Engineer: The target is the Cupin 2 conserved barrel domain protein from Kineococcus: MGTGRARPAQEFAEPAGPWVPAPAPARGVWNRVLGGEGDDAALLQRYEPGGTSGTEVLRHEHWEEVYVLSGALTDLTSGVVATAGTYAFRPPGMPHGPYRSEGGWEALVTTCPAAATTRPAAAD

The starting nanobody, numbered sequentially along its chain, is: QVQLVESGGGLVQAGGSLRLSCAASGSISGPFIMGWYRQAPGKERELVAAITSDDITLYADSVKGRFTISRDNAKNTVYLQMNSLKPEDTAVYYCNFRPMRVNVPPSEIDNYWGKGTPVTVSS

Computed backbone of the complex, before any changes:
């Protein structure tokens, strides 16, 4: 039927949904959906002190944006340490991580389906 | 600039042990990650184990419990103790050094690799 995002409009409100643990192999990583679902969503992501995504480089089949709210997250292959006020944009299939946070970290994450996008390619 | 000197690879029978060493030298300041990657023929290079300059360790699931990464007191040499070796551990093992940099894109962070040390595990 439709070819775009069917997510309804939202107004300013405190988040209501639960914190849900990220699946194995992640440890100490939590997601809280702000709106949407699946690969068409906005969520808060939190790493507890000592939290990790696991040992594998991550790849996913959606567009992803990340804006860091607090703490520090280390990319164990690139050496990048991401702290508050920084931003990442990832096209589908982009390798990144794995990650660890010694002291904790939190970010806003948004996802968009690869097939539904009208955005320019990331190389623009 | 960082130079990495690897040693300890070789041929070993299944069930045996090897200890790999990697000495880093040069301009080393600030926090860093050192570790070991491996690449078997026809496979992608994969992380085996890593250790941060403040001794946080990370292991691939396939080696957990069999391999141990450690650093010496000078903190410029890392070791990989590989026990209970299996034929599927056969690969070229590469030492890696990567400085940690806050809020710097990956393309601006120098990444240093050793030349690799082959490990062959025979059945």
């Amino acid at each position: 039927m439709g070819t775009g995002r069917a997510r309804p409009a939202q107004e300013f409100a405190e988040p209501a949904g639960p914190w849900v643990p990220a699946p194995a192999p992640a440890r100490g990583v939590w997601n809280r959906v702000l709106g949407g679902e699946g690969d068409d969503a906005a969520l808060l992501q939190r790493y507890e002190p000592g939290g990790t995504s696991g040992t594998e480089v991550l790849r996913h089949e959606h567009w992803e944006e990340v804006y860091v709210l607090s703490g520090a997250l280390t990319d164990l292959t690139s050496g990048v340490v991401a702290t508050a006020g920084t931003y990442a944009f990832r096209p589908p299939g982009m390798p990144h991580g794995p990650y660890r946070s010694e002291g904790g970290w939190e970010a806003l994450v948004t996802t968009c389906p690869a097939a539904a996008t009208t955005r320019p390619a990331a190389a623009d | 600039q960082v130079q990495l000197v690897e040693s300890g690879g070789g041929l070993v029978q299944a069930g045996g042990s090897l200890r790999l060493s990697c000495a880093a030298s040069g301009s080393i300041s600030g926090p860093f990650i050192m570790g070991w990657y491996r690449q078997a023929p026809g496979k992608e290079r994969e992380l085996v184990a890593a250790i941060t300059s403040d001794d946080i360790t990370l292991y691939a699931d396939s080696v957990k419990g069999r391999f141990t990464i450690s650093r010496d007191n000078a903190k410029n040499t890392v070791y990989l103790q590989m026990n209970s070796l299996k034929p599927e551990d056969t690969a070229v093992y590469y030492c890696n050094f990567r400085p940690m940099r806050v809020n710097v894109p990956p393309s601006e962070i120098d990444n240093y690799w050793g030349k690799g040390t082959p490990v062959t595990v025979s059945s």

Analyst: All structures and binding effects here are computed predictions, not measurements.

Engineer: Does the first round, R98K, M100L and V102Y in the binder's CDR3, count as a gain of binding?

Analyst: Yes, a predicted gain, and it becomes the baseline. Lys98 keeps arginine's hydrogen bond to the target's Thr77 backbone, while its packing narrows to Ser78. Leu100 retains methionine's contacts with target Thr74 and Val81 and adds Gly79. The larger Tyr102 reaches beyond target Val81 to Thr83. Fuller coverage of this strand may help, but no single swap can take the credit.

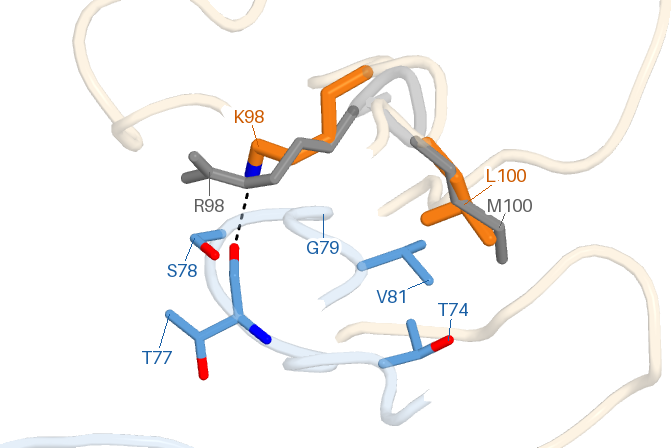
R98K and M100L beside target Thr74, Thr77, Ser78, Gly79 and Val81, with old side chains gray, new ones orange and target residues blue. The close-ups each come from a single predicted structure, whose polar contacts are dashed; the text counts only contacts that most of the models share.

Engineer: True or false: L58P in CDR2 boosts affinity.

Analyst: True, predicted affinity goes up, and the swap is kept. Leucine lies against target Thr55 and Pro98, whereas proline meets Leu76. Binder Glu44 gains a salt bridge to target Arg59, and binder Lys98 shifts its hydrogen bond to the target's Leu76 backbone. The compact, rigid ring may let the whole binder settle differently.

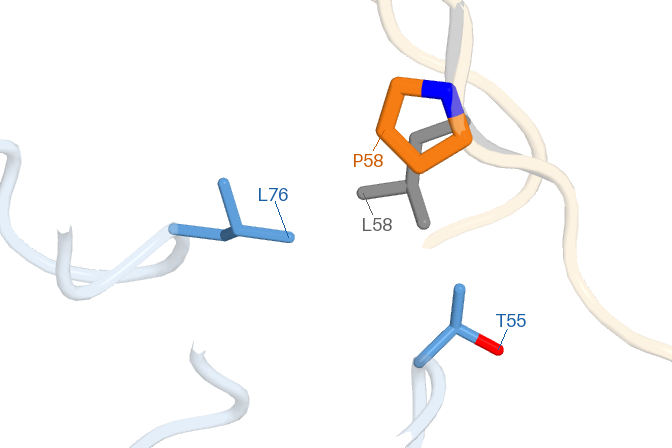
L58P near target Thr55 and Leu76, with the old binder overlaid on the new pose.

Engineer: Do I56Y and Y59N, both in CDR2, weaken or strengthen the grip?

Analyst: They strengthen the predicted grip, and both join the baseline. Ile56 touches target Arg100 and Glu102; Tyr56 rests against Thr52, Leu76 and Arg100 and hydrogen-bonds to Thr52. A ring with a polar tip plausibly suits this mixed surface. Binder position 59 goes from grazing target Thr55 to a backbone hydrogen bond with it. The binder's Glu44 loses its salt bridge, but its Asp54 gains one with target Arg100.

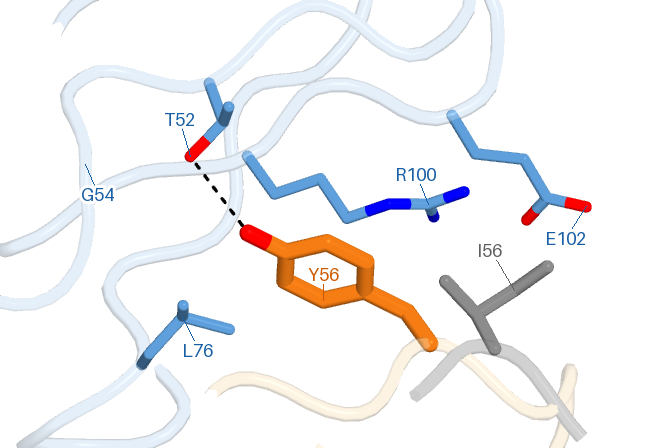
I56Y among target Thr52, Gly54, Leu76, Arg100 and Glu102.

Engineer: Does the nanobody bind better with I33L in CDR1 and V104R in CDR3?

Analyst: No, it is predicted to bind far worse, so the baseline stands. Either residue at 33 contacts target Leu76, and either at 104 only brushes Val80. Some packing disappears elsewhere, including binder Leu100 against target Thr74, but the contacts don't explain so large a drop.

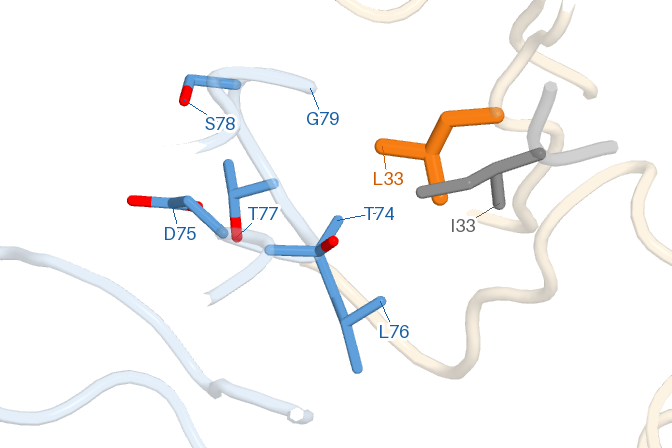
I33L beside the target stretch from Thr74 to Gly79.

Engineer: With Y56R, L100V and P106L, is the binder stronger or weaker?

Analyst: Much weaker in the prediction, with no reliable placement on the target, so I can only infer from the old contacts. Arg56 would put a positive charge beside target Arg100. Val100 may be too short to span target Thr74, Gly79 and Val81, and Leu106 replaces a rigid CDR3 proline resting on target Ser78 and Val80. None is kept.

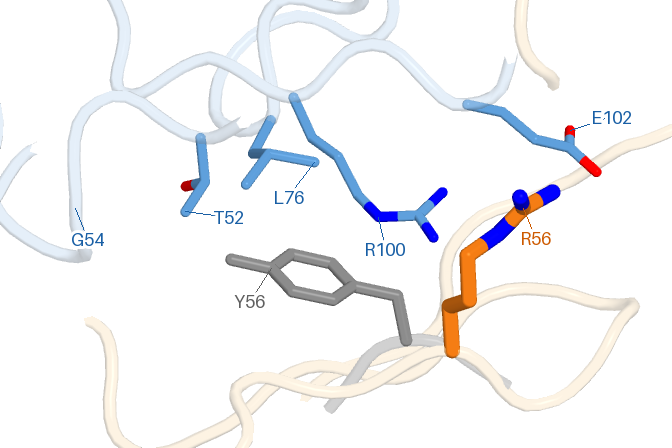
Y56R overlaid on the earlier design's pose, near target Thr52, Leu76, Arg100 and Glu102.

Engineer: How would binding shift with D54S in CDR2 and N103D in CDR3?

Analyst: It would likely weaken sharply, so both are dropped. The bound arrangement is uncertain, but serine lacks the charge for a salt bridge to target Arg100. The baseline's Asn103 hydrogen-bonds to target Thr83 and its backbone, and aspartate, though similar in shape, lacks the amide's hydrogen-bond donor. Either loss could matter.

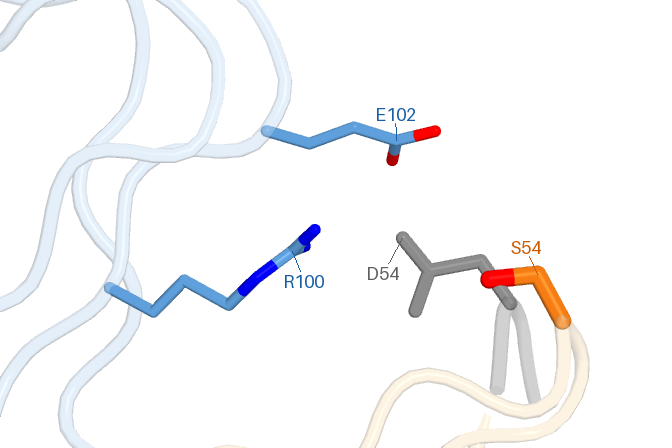
D54S overlaid on the earlier design's pose, beside target Arg100 and Glu102.

Engineer: Is D54H alone a gain-of-binding variant?

Analyst: No, it loses much of its predicted binding and is discarded. No dependable complex emerges, but this round isolates binder Asp54. Its attraction to target Arg100 seems to outweigh repulsion from nearby Glu102, and a bulkier, mostly neutral histidine cannot supply that pairing.

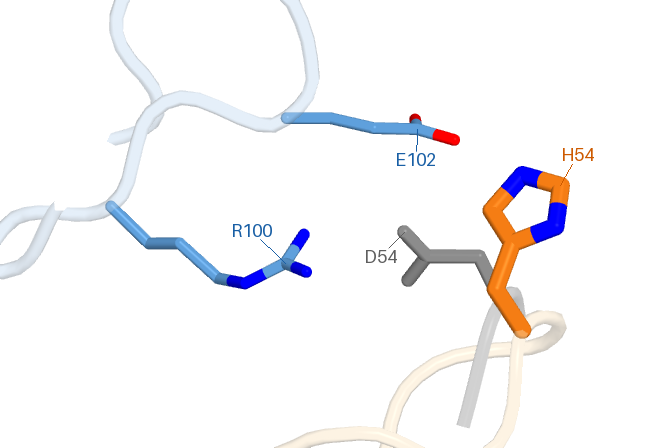
D54H overlaid on the earlier design's pose, beside target Arg100 and Glu102.

Engineer: True or false: D54S, Y102H and P105L together raise affinity.

Analyst: False; expected affinity falls steeply, and the baseline stays. The new contacts can't be trusted. Serine again removes the charge facing target Arg100, while His102 offers a smaller ring where tyrosine covers target Val81 and Thr83. Binder Pro105 hardly reaches target Val80, though it may help shape CDR3.

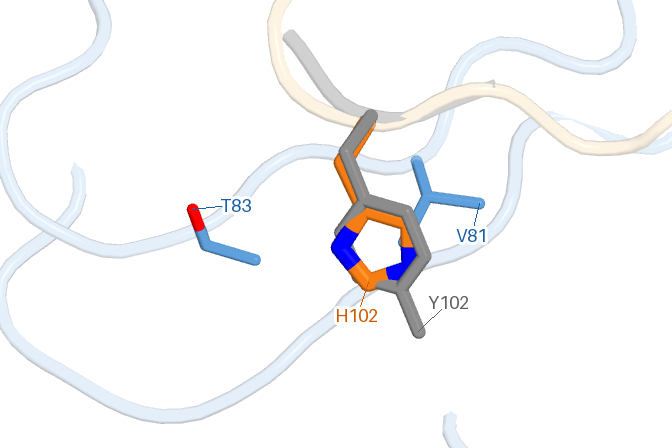
Y102H with target Val81 and Thr83.

Engineer: Do P58F, N103W and V104Y tighten or loosen the hold?

Analyst: They loosen the modelled hold greatly, leaving no convincing bound structure, and are set aside. All add bulk: at Pro58, which now sits against target Thr55; at Asn103, which bonds to target Thr83; and at Val104, which skims target Val80. Crowding and loss of the amide are both plausible causes.

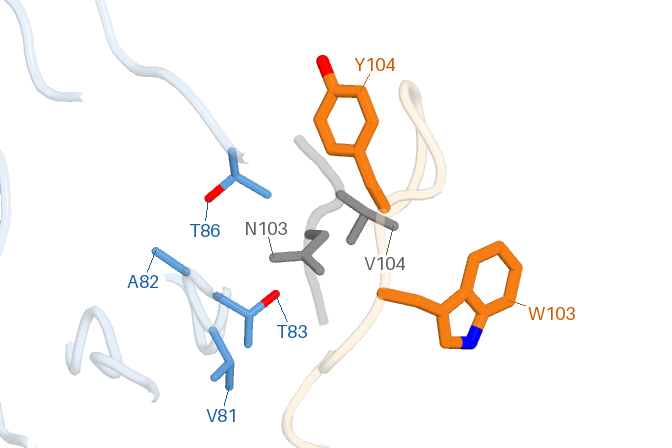
N103W and V104Y near target Val81, Ala82, Thr83 and Thr86.

Engineer: Is binding better with N103G and P105G?

Analyst: No, computed binding is far worse, and neither carries forward. Gly103 keeps the backbone hydrogen bond with target Val81 but loses asparagine's bonds to Thr83 and its packing on Thr86. Binder position 105 remains peripheral. Backbone pairing alone appears insufficient, although the glycines may also make the loop too flexible.

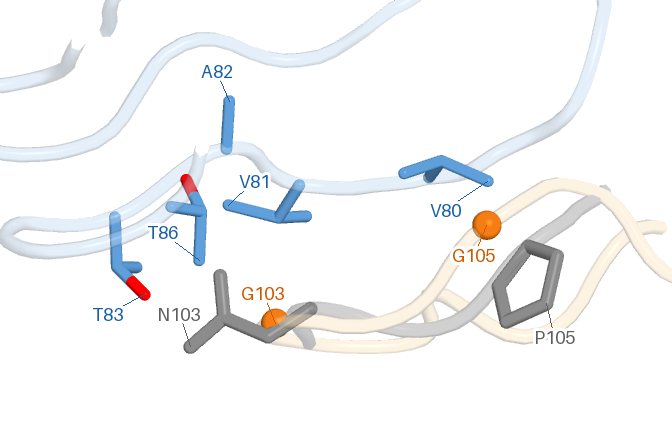
N103G and P105G beside target Val80, Val81, Ala82, Thr83 and Thr86.

Engineer: Would you call R101Q, in CDR3, a stronger or weaker binder?

Analyst: Weaker, by prediction, so arginine stays. Both residues pair their backbone with target Gly79 and Val81, much as neighboring strands do. Binder Ile109 loses contact with target Gly79, but the contacts show no direct role for the arginine side chain.

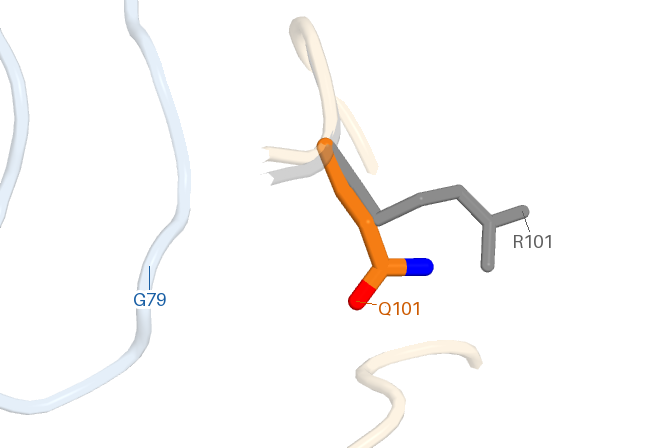
R101Q beside target Gly79.

Engineer: How would binding change with D54H and K98L?

Analyst: It would probably weaken greatly, so the baseline holds. There is no trustworthy structure, but leucine cannot reproduce lysine's side-chain hydrogen bond to the target's Thr77 backbone. Since D54H alone already causes a large predicted loss, the cost of K98L is unknown.

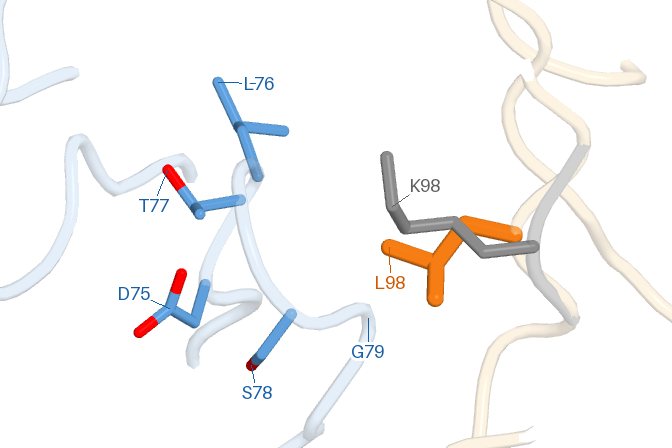
K98L overlaid on the earlier design's pose, along target Asp75 to Gly79.

Engineer: Should D54N with N103R be considered a gain of binding?

Analyst: No, it is a large predicted loss with unresolved docking, and both are rejected. Asn54 keeps aspartate's shape without its charge for target Arg100. Arg103 puts a long, charged chain where a short amide fits against target Thr83 and Thr86. Their effects can't be separated.

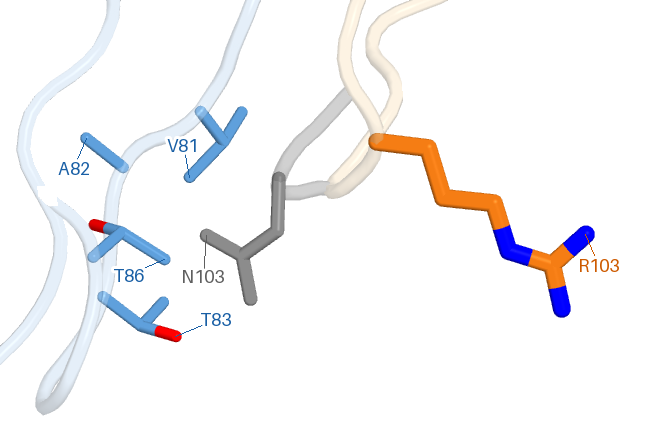
N103R overlaid on the earlier design's pose, near target Val81, Ala82, Thr83 and Thr86.

Engineer: True or false: N103Y by itself increases affinity.

Analyst: False; modelled affinity drops a long way, so asparagine remains. Tyrosine still hydrogen-bonds to target Thr83 and touches Thr86, but the bonds to the Val81 and Thr83 backbones vanish. Binder Pro106 also comes off target Ser78 and Val80. The ring probably pushes this part of CDR3 out of position.

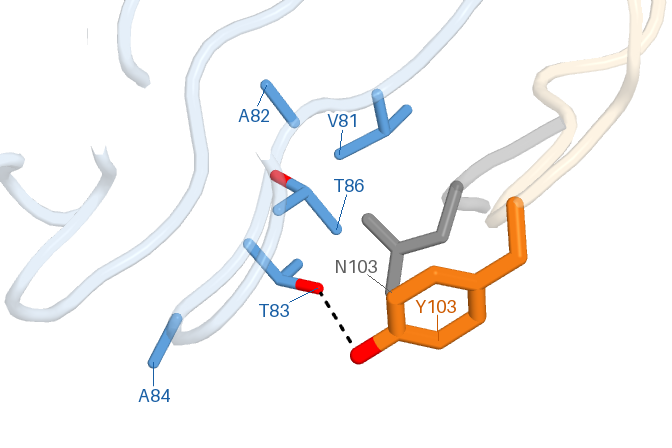
N103Y among target Val81, Ala82, Thr83, Ala84 and Thr86.

Engineer: Does R101N weaken or strengthen the grip?

Analyst: It weakens the predicted grip severely and isn't adopted. As with glutamine, backbone bonds to target Gly79 and Val81 survive while binder Ile109 leaves Gly79. Arginine's length or charge may support the loop, but the contacts don't reveal why asparagine fares worse than glutamine.

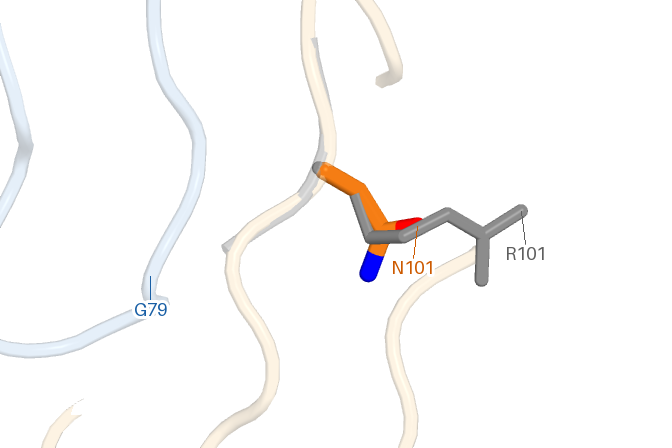
R101N beside target Gly79.

Engineer: Does the binder do better with D54T, N59D and Y102I?

Analyst: No, predicted binding is much worse, and the baseline is unchanged. Thr54 trades the salt bridge with target Arg100 for a hydrogen bond to Glu102. Asp59 loses the backbone bond to target Thr55, and Ile102 keeps target Val81 but no longer reaches Thr83. The new bond apparently cannot offset these combined losses.

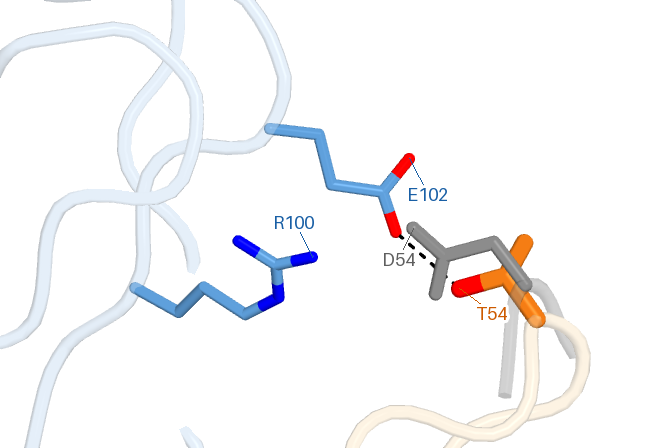
D54T with target Arg100 and Glu102.

Engineer: If R101L and I109T are made in CDR3, is the result stronger or weaker?

Analyst: Far weaker, as computed, so neither is retained. Leu101 preserves the backbone pairing with target Gly79 and Val81. Where Ile109 packs against target Gly79 and Val80, the smaller, polar threonine only grazes Ser78 and Val80, and binder Pro106 loses Val80 too. Reduced hydrophobic cover may contribute, though other swaps at 101 hurt on their own.

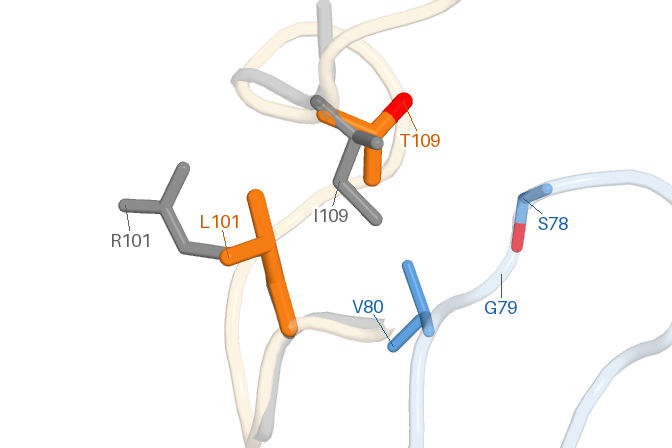
R101L and I109T near target Ser78, Gly79 and Val80.

Engineer: Which design is best overall?

Analyst: The baseline from round three, carrying I56Y, L58P, Y59N, R98K, M100L and V102Y. It is predicted to bind far better than the start, with a confidently modelled interface. Its sequence is: QVQLVESGGGLVQAGGSLRLSCAASGSISGPFIMGWYRQAPGKERELVAAITSDDYTPNADSVKGRFTISRDNAKNTVYLQMNSLKPEDTAVYYCNFKPLRYNVPPSEIDNYWGKGTPVTVSS

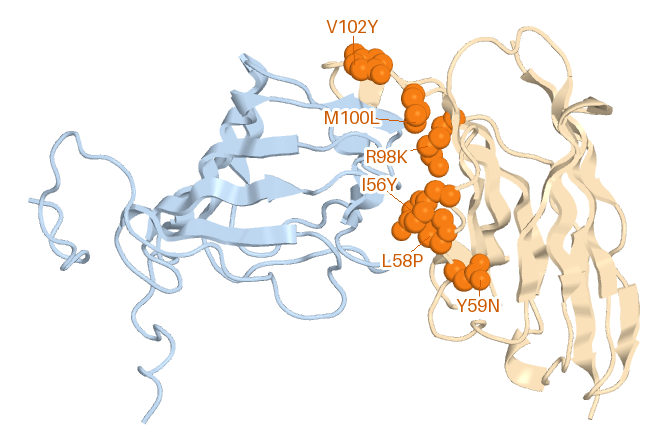
The whole final complex, with the target pale blue, the binder pale orange and side chains that differ from the start as orange spheres.

Engineer: What does this target want from a binder?

Analyst: The predictions favor a CDR3 that pairs its backbone with the target strand at Gly79 and Val81, through binder Arg101 and Asn103. Single swaps support both: 103 appears to need a small amide that bonds to target Thr83, while 101 prefers arginine for reasons the contacts leave open. Around them, binder Leu100, Tyr102, Pro106 and Ile109 provide nonpolar cover for target Val80 and Val81, and binder Lys98 donates a hydrogen bond to the target's Thr77 backbone. Those preferences rest on combined swaps, so they are less certain.

In CDR2, the predictions favor negatively charged Asp54 facing target Arg100, compact Pro58, and Tyr56 together with Asn59 bonding to target Thr52 and Thr55. They argue against removing the charge at 54, putting bulk at 103 or shortening 101, even when the backbone bonds look intact.